The target is the sensor protein CitS from Halalkalibacterium halodurans.

Target sequence: AQTHEFSNKLNTISGFLQLGKIDEAVDFIQKERKIQQEWIHFFIERVNDPTVSAVLLGKISQAQELGIDVDIDPSSQLLTPLQERQQELLVTMIGNLLENAFDALLASGIENKKIYISFTDMGDDFIFEVEDNGPGIPPQLMESIFEEGFSTKEGTHRGFGLALVKKAVHELGGAIFLEEGELGGACFVLTIPKHE

Starting antibody Fv, with each chain numbered sequentially: VH: EVQLVESGGGLVQPGGSLRLSCAASGFTFSNYHIHWVRQAPGKGLEWVARISPSKGYTRYADSVKGRFTISADTSKNTAYLQMNSLRAEDTAVYYCARGSFRYPLDSWGQGTLVTVSS VL: DIQMTQSPSSLSASVGDRVTITCRASQSIYSYVAWYQQKPGKAPKLLIYAASSLESGVPSRFSGSRSGTDFTLTISSLQPEDFATYYCQQHYSWPYTFGQGTKVEIK

Predicted complex (target, then binder):
């Protein structure tokens, strides 16, 4: 039942777009996902990549369904064009970092679940930061969380998301690491050089 | 035409309080971070505090944590630094400055002098 | 906290000289270094950000470079208006920290 309704909604969106009715498509998506108008304005002004914008908007909507409050630092910007491979891998890395934060928060029992996203295209590097107010990462695990197959539960979960992010960022000549964030949980930072 | 104008400096005794203001214009205030940076007479620059005005997130240098409070009123495009329990080593020119996530301080005010002496 | 060790503390130079100021970070900060110029009684002015990017309106005789954790501000041909104190600053992580400053004086 949910699959049929979802397919119908995608057809409606495709129909608006094929007819050149962009505003109507956006309005339809906003109503179905309860996406705030302020997010659309932010992405139009601050993010010059529609694929990255779409992933962030989709994850914000997913977070709302999960009861997770997502903030983006309003000083964030991504106006420098991404190379095709940078765009492909960045989208994957953002998605996986946000899914990791969702999983940590949902398992935690923390009442007011929050995620804070910040990014910049300053200088020679892109920087993306995803932090949560969850339990964080114990110091003894900080190096091992990026290893393929890492899990805090034996045999039930592979740590494929963070290992995948590390592999992807390394392909771009960048790095991923943990920092102390503003929310008291985990704070993952991606650095990606604009040119190799 | 980016402008930041500090006010509220003056002479105060140790243990006293002062409130500094930073009036901003020429940019969308809520889209930036506001910082306070101080410079003791004849000394270098020391970062003091930062606020993200739209979200209220704050950071403080260890030397002022617990004594200073940074705040902002987005309706007035103004940031504030409430300084309590002032000490002689807090004597400095206090600058407010504009920044962004991991960006440098690209616009600075003229500074306001705070003197803490008995 | 990330320490920024700046050298020299002062230098004397003549108009037309090439001037080099260095700054070393106590840990990796990638390219997140800014350079400021400050004249007596004035606020600092941003010259260089992200190690090597020139701020708008800053003369091209100013340049910045990075080698690992070592950062350099270079003035290729010193002008009379360049006699000032220069500060490096890391803008990578909290708290932001500055070097001690380098006073550039007329010889």
């Amino acid at each position: 039942a949910q699959t049929h309704e979802f397919s119908n909604k995608l057809n409606t969106i495709s129909g608006f777009l094929q007819l050149g009715k962009i505003d109507e498509a956006v309005d339809f998506i906003q109503k179905e996902r309860k996406i705030q108008q302020e997010w659309i304005h932010f992405f139009i002004e601050r993010v010059n990549d529609p694929t990255v914008s779409a992933v962030l908007l989709g994850k914000i909507s997913q977070a709302q369904e999960l009861g997770i409050d997502v903030d983006i630092d309003p000083s964030s910007q991504l106006l420098t064009p991404l190379q095709e491979r940078q765009q492909e891998l960045l989208v994957t890395m953002i998605g996986n970092l946000l899914e990791n934060a969702f999983d940590a928060l949902l398992a935690s029992g923390i009442e007011n679940k929050k995620i804070y996203i910040s990014f910049t295209d300053m200088g020679d590097d892109f920087i993306f930061e995803v932090e949560d107010n969850g339990p964080g990462i114990p110091p003894q695990l900080m190096e091992s969380i990026f290893e393929e197959g890492f899990s805090t539960k034996e045999g039930t979960h592979r740590g494929f998301g963070l290992a995948l992010v590390k592999k992807a960022v390394h392909e771009l000549g960048g790095a991923i690491f943990l920092e102390e964030g503003e929310l008291g949980g985990a704070c993952f930072v991606l650095t990606i050089p604009k040119h190799e | 035409e980016v402008q930041l104008v500090e006010s509220g400096g003056g002479l105060v005794q140790p243990g006293g309080s002062l409130r500094l203001s930073c009036a901003a214009s020429g940019f969308t205030f809520s889209n930036y971070h506001i910082h306070w940076v101080r410079q003791a007479p004849g000394k270098g620059l020391e970062w003091v505090a930062r606020i993200s005005p739209s979200k209220g997130y704050t950071r403080y240098a260890d030397s002022v944590k617990g004594r200073f409070t940074i705040s902002a009123d987005t309706s007035k495009n103004t940031a504030y630094l409430q300084m309590n329990s002032l000490r002689a080593e807090d004597t400095a020119v206090y600058y407010c400055a504009r920044g962004s996530f991991r960006y440098p301080l690209d616009s600075w005010g003229q500074g306001t002098l705070v003197t803490v002496s008995s | 906290d990330i320490q920024m060790t700046q050298s020299p503390s002062s230098l004397s130079a003549s108009v037309g000289d090439r001037v080099t100021i260095t700054c070393r970070a106590s840990q990796s900060i990638y390219s997140y270094v800014a350079w400021y110029q400050q004249k007596p009684g004035k606020a600092p002015k941003l010259l260089i950000y992200a190690a090597s990017s020139l701020e708008s309106g800053v003369p091209s005789r100013f340049s910045g470079s990075r080698s690992g954790t070592d950062f350099t501000l270079t003035i290729s041909s010193l002008q009379p208006e360049d006699f000032a104190t220069y500060y490096c600053q890391q803008h990578y992580s909290w708290p932001y920290t500055f070097g001690q400053g380098t006073k550039v004086e007329i010889k």

All structures and effects on binding described here are computed predictions, not measurements.

What happens with heavy-chain N31Y and R59S plus light-chain Y32Q? In the starting design, N31 grazes target P74 and S75, R59 forms a salt bridge with target E182, and Y32 rests against target I127.

Predicted affinity is far lower, so the starting design remains the parent, the design on which the next mutant is built. Y31 gains a hydrogen bond to target E45, and Q32 one to the target M122 backbone. However, E182 loses its salt bridges to both heavy-chain R59 and R50. Leaving that acid unpaired may be costly, though no single mutation can be blamed.

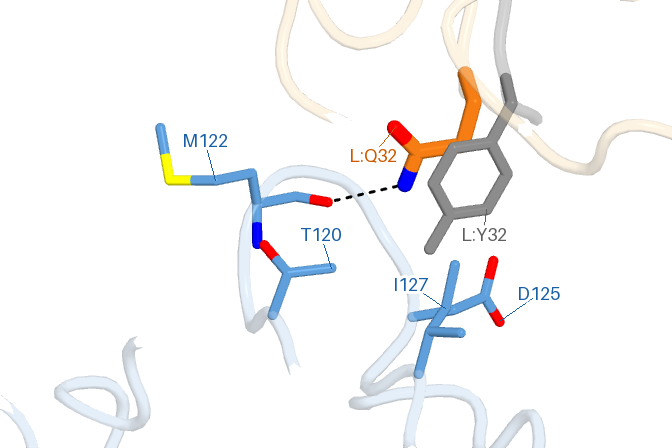
Light-chain Y32Q, with the old side chain gray, the new one orange, and target T120, M122, D125 and I127 blue. These views use one predicted model apiece and draw its polar contacts as dashes; the text counts only contacts that most of the models share.

How do heavy-chain N31W and R59K fare with light-chain Y92N? N31 lies near target P74 and S75, R59 pairs with target E182, and Y92 leans on target F177.

This mutant has lower predicted affinity and is dropped. W31 reaches target H41, while N92 only brushes target I127. K59 still touches E182, but neither it nor heavy-chain R50 forms a salt bridge there, and heavy-chain R102 loses its bridge to target E129. Positive charge alone may not replace arginine's reach and geometry, although the other mutations could contribute.

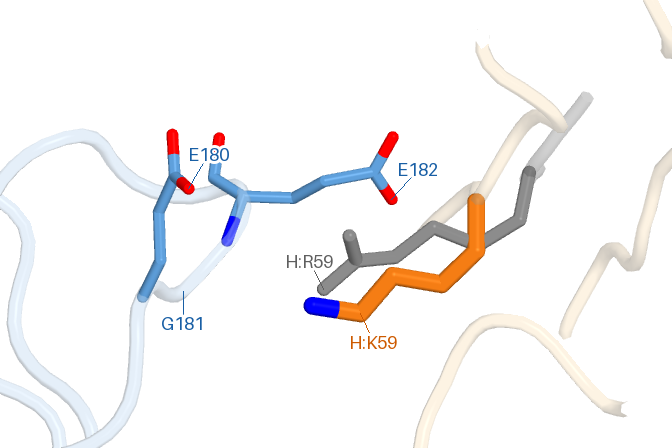
Heavy-chain R59K beside target E180, G181 and E182.

What do heavy-chain S100G, F101W and S107H do in CDR-H3? S100 skims target S75, and S107 has no stable contact. F101 lies across target S118, F119, T120, I127 and E129, with its backbone hydrogen-bonded to S75.

Predicted affinity is far higher, and this mutant becomes the parent. W101 keeps the same partners, while G100 and H107 add none. Heavy-chain Y103 and light-chain Y32 gain hydrogen bonds to the target backbone at S75 and G123, respectively. Glycine's flexibility or the larger ring may help the loop settle, but their effects cannot be separated here.

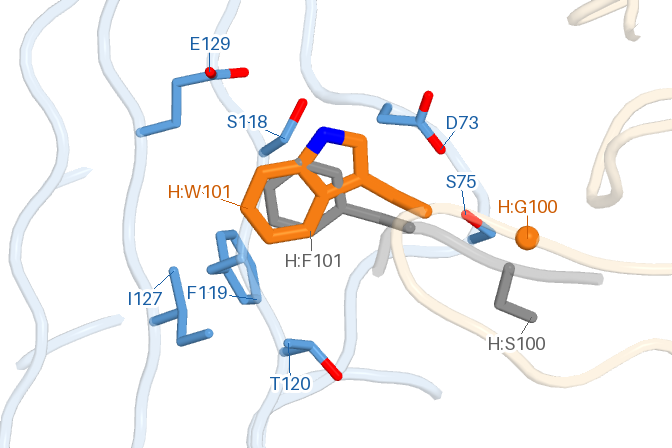
Heavy-chain F101W and S100G with target S75, S118, F119, T120, I127 and E129.

What comes of heavy-chain N31D and K55H? N31 lightly touches target P74 and S75, and K55 forms a salt bridge with target D71.

Predicted affinity is about the same, so the parent stays. D31 forms a salt bridge with target R46, while H55 hydrogen-bonds to D71 and touches target Y116. The new interactions may simply offset the lost charge pair.

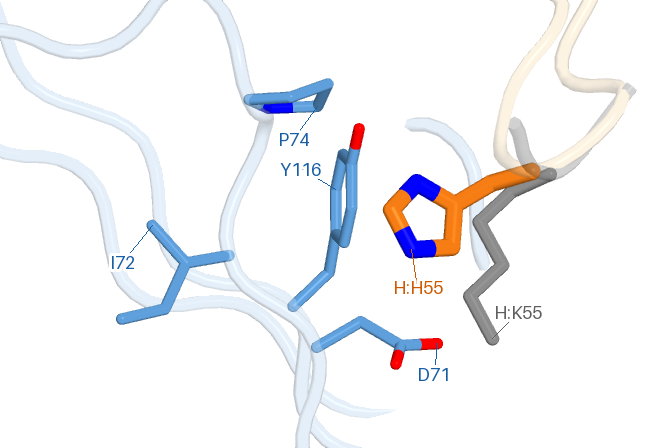
Heavy-chain K55H near target D71, P74 and Y116.

What if the heavy chain takes H33K, R102F and Y103Q? H33 hydrogen-bonds to target D73, and R102 touches target I127 and pairs with E179. Y103 rests on target M122 and hydrogen-bonds to target R46, Q77 and the S75 backbone.

The result is far lower predicted affinity, and the parent is kept. The mutant cannot be placed reliably on the target, so its contacts are unknown. Changing three well-engaged side chains together plausibly removes too much polar and aromatic contact.

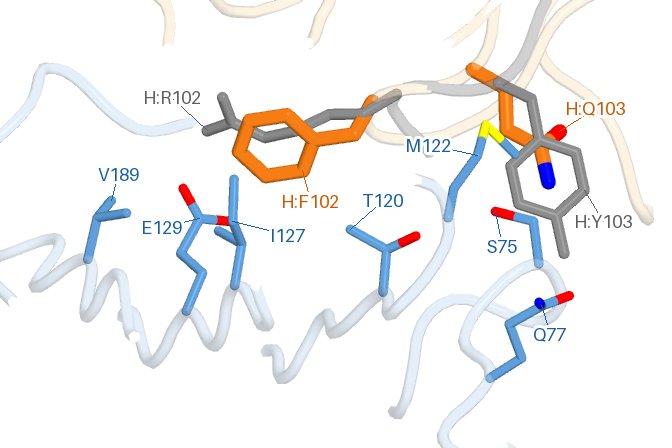
Heavy-chain R102F and Y103Q with target S75, Q77, M122, I127 and E129.

How does the parent respond to heavy-chain W101F and Y103W? W101 covers the target's strand surface around T120 and I127, while Y103 combines its hydrogen bonds with contact against target S75 and M122.

Predicted affinity is higher, and both mutations are carried forward. F101 retains the same partners, so tryptophan is not essential there. W103 lies against S75 and M122 without the tyrosine's hydrogen bonds. A broad ring against methionine may be worth more than those bonds, though the return to F101 could also help.

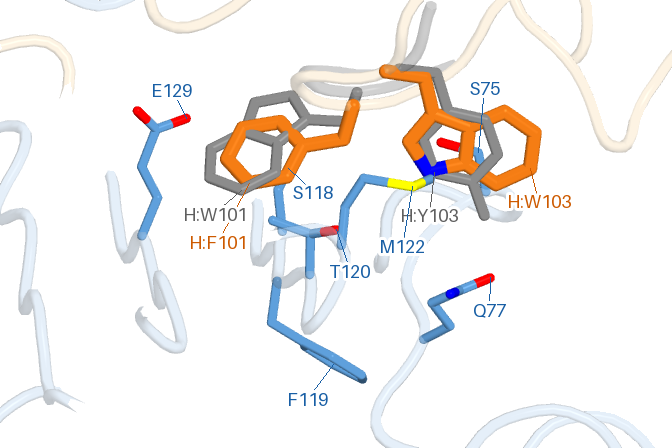
Heavy-chain W101F and Y103W with target S75, F119, T120 and M122.

What do heavy-chain N31D and K55H do on this parent? N31 now grazes target R46, P74 and S75, and K55 still pairs with target D71.

Predicted affinity hardly moves, and neither mutation is kept. H55 again hydrogen-bonds to D71 and touches target Y116, but D31 forms no salt bridge this time. Histidine therefore seems an adequate substitute at position 55 even without that compensation.

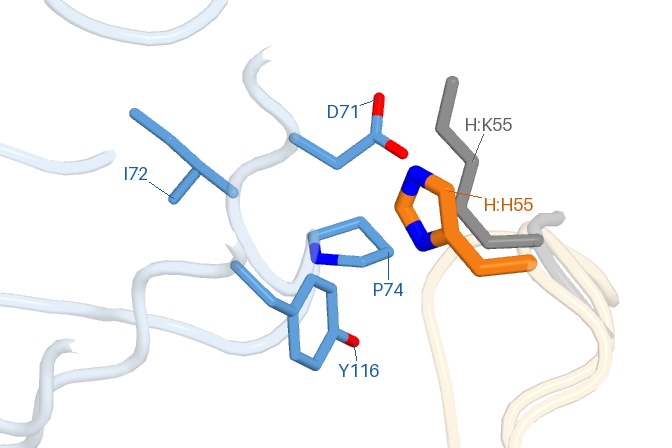
Heavy-chain K55H alongside target D71, I72, P74 and Y116.

What about heavy-chain N31D with F101Y? N31 sits loosely by target R46, P74 and S75, while the F101 ring spans target S118 to T120, I127 and E129.

The mutant roughly matches the parent in predicted affinity and is set aside. D31 pairs with R46 and makes a backbone hydrogen bond to S75. Y101 hydrogen-bonds to E129 but loses contact with I127. The added polar bonds may only repay the cost of taking those groups out of water.

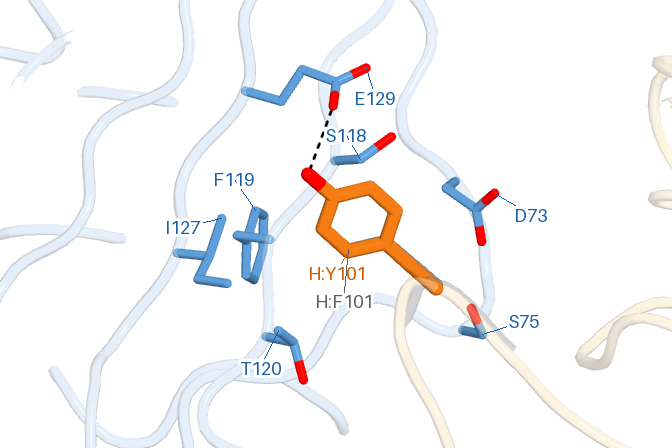
Heavy-chain F101Y among target S118, F119, T120, I127 and E129.

What follows from heavy-chain L105F and H107S with light-chain S53Y? None of the three old residues touches the target consistently.

There is little change in predicted affinity, and the parent stands. F105 and S107 remain out of contact, which suggests that H107 mattered little to the earlier gain. Y53 meets target G123 and hydrogen-bonds to D124, but these loop contacts bring no evident net benefit.

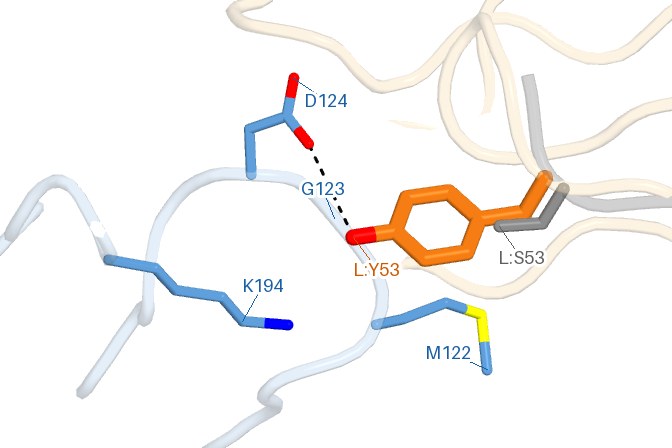
Light-chain S53Y near target M122, G123, D124 and K194.

What does heavy-chain R59N do alone? R59 forms a salt bridge with target E182 and a hydrogen bond to the target E180 backbone.

Predicted affinity is lower, so arginine stays. N59 hydrogen-bonds to E182, but the charge pair and the E180 bond are gone. Together with the serine and lysine mutants, this suggests that the acidic loop favors arginine's long side chain and charged, multiply hydrogen-bonding tip.

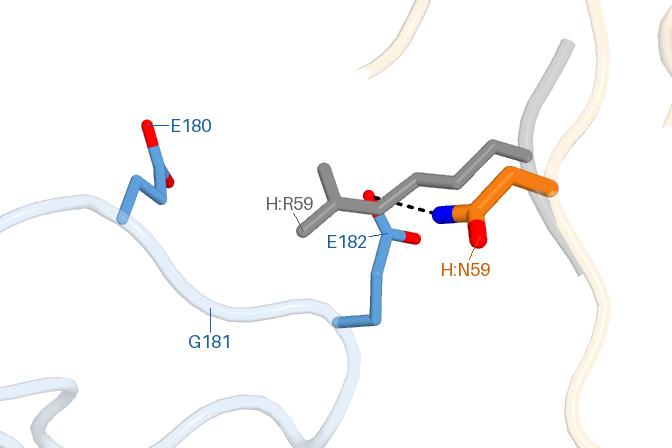
Heavy-chain R59N beside target E180, G181 and E182.

And heavy-chain N31D by itself? N31 has only glancing contact with target R46, P74 and S75.

Predicted affinity is essentially unchanged, and N31 is retained. D31 makes a backbone-to-backbone hydrogen bond with S75 but no salt bridge to R46. That bridge comes and goes among the D31 mutants, so it is probably not a dependable anchor.

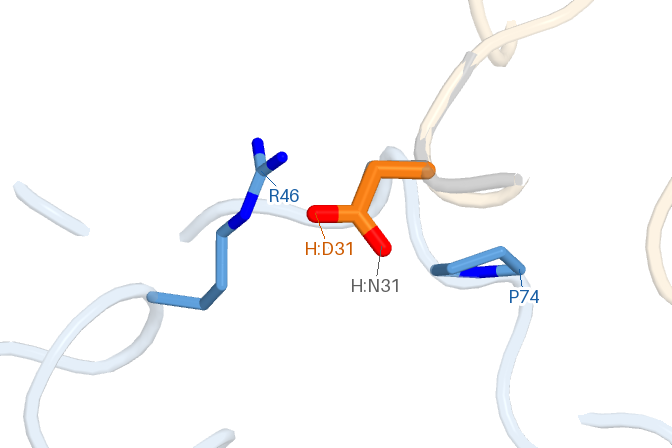
Heavy-chain N31D near target R46 and P74.

How does heavy-chain F101Y fare with light-chain S53K and Y96R? F101 covers the target's strand surface, including I127 and E129, while S53 and Y96 make no lasting contact.

Slightly higher predicted affinity makes this mutant the parent. Y101 hydrogen-bonds to E129 and this time keeps I127. K53 bonds to the target M122 backbone, despite sitting near the like charge of target K194, and R96 stays out of contact. Either new bond could help, but F101Y brought no gain alongside N31D, so the credit remains uncertain.

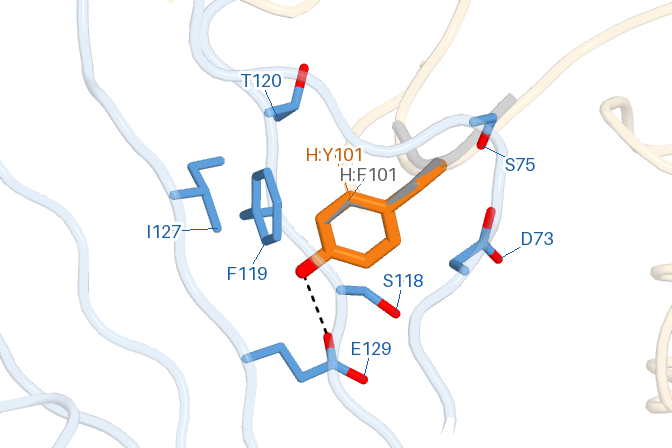
Heavy-chain F101Y with target S75, S118, T120, I127 and E129.

What is the effect of light-chain Y92I? In this parent, Y92 rests against target I127.

Predicted affinity stays about level, and the mutation is not adopted. I92 only skims I127, and light-chain Y30 loses its contact with target D125. These contacts apparently contribute little.

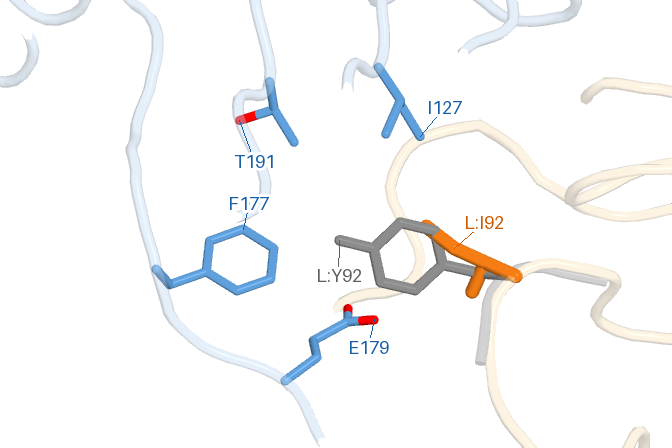
Light-chain Y92I near target I127, F177, E179 and T191.

What happens with heavy-chain Y101S and R102Y? Y101 lies across the target's strands and hydrogen-bonds to E129, while R102 touches target I127 and forms salt bridges with target E129 and E179.

The pair gives lower predicted affinity and is discarded. S101 keeps the backbone bond to target S75 and adds a hydrogen bond to target S118, but the ring's broad contact disappears. Y102 touches target T120 and I127 and hydrogen-bonds to E129, with no salt bridges. Lost aromatic packing, lost charge pairing or both are the likely cause.

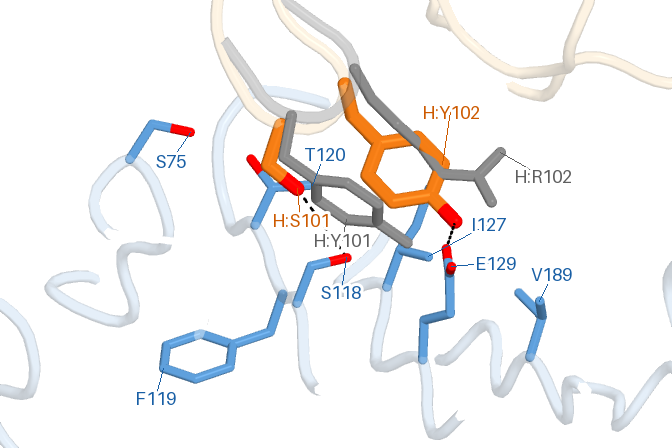
Heavy-chain Y101S and R102Y with target S118, T120, I127 and E129.

Which design is best overall? It carries heavy-chain S100G, F101Y, Y103W and S107H with light-chain S53K and Y96R. Its predicted affinity is far higher than the starting design's, and its interface is modelled with confidence.

Final sequence: VH: EVQLVESGGGLVQPGGSLRLSCAASGFTFSNYHIHWVRQAPGKGLEWVARISPSKGYTRYADSVKGRFTISADTSKNTAYLQMNSLRAEDTAVYYCARGGYRWPLDHWGQGTLVTVSS VL: DIQMTQSPSSLSASVGDRVTITCRASQSIYSYVAWYQQKPGKAPKLLIYAASKLESGVPSRFSGSRSGTDFTLTISSLQPEDFATYYCQQHYSWPRTFGQGTKVEIK

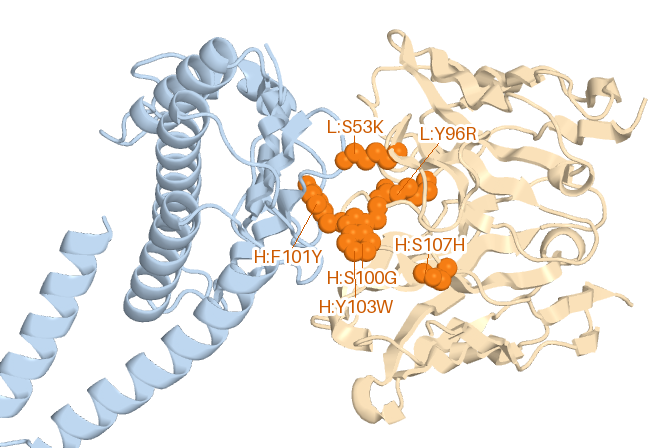
The whole final complex, with the target pale blue, the binder pale orange and side chains that differ from the start as orange spheres.

What does CitS want from a binder? The predictions favor an aromatic CDR-H3 supported by arginines. In the heavy chain, position 101 suits a ring (phenylalanine, tryptophan or tyrosine) over target S118 to T120 and I127, and position 103 suits tryptophan against target M122. Glycine at 100 accompanies the largest gain, though none of these preferences is tested alone. Heavy-chain R50 and R59 pair with target E182, R102 with target E129 and E179, and H33 hydrogen-bonds to target D73. Either lysine or histidine at heavy-chain 55 serves target D71. Light-chain Y30, Y32 and Y49 add aromatic contact around the target's M122 to D125 loop.

The predictions disfavor replacing heavy-chain R59, even where a hydrogen bond survives, and removing R102 together with a neighboring ring. Extra polar contacts at heavy-chain 31 offer little predicted gain, while light-chain 92 tolerates isoleucine in place of its ring.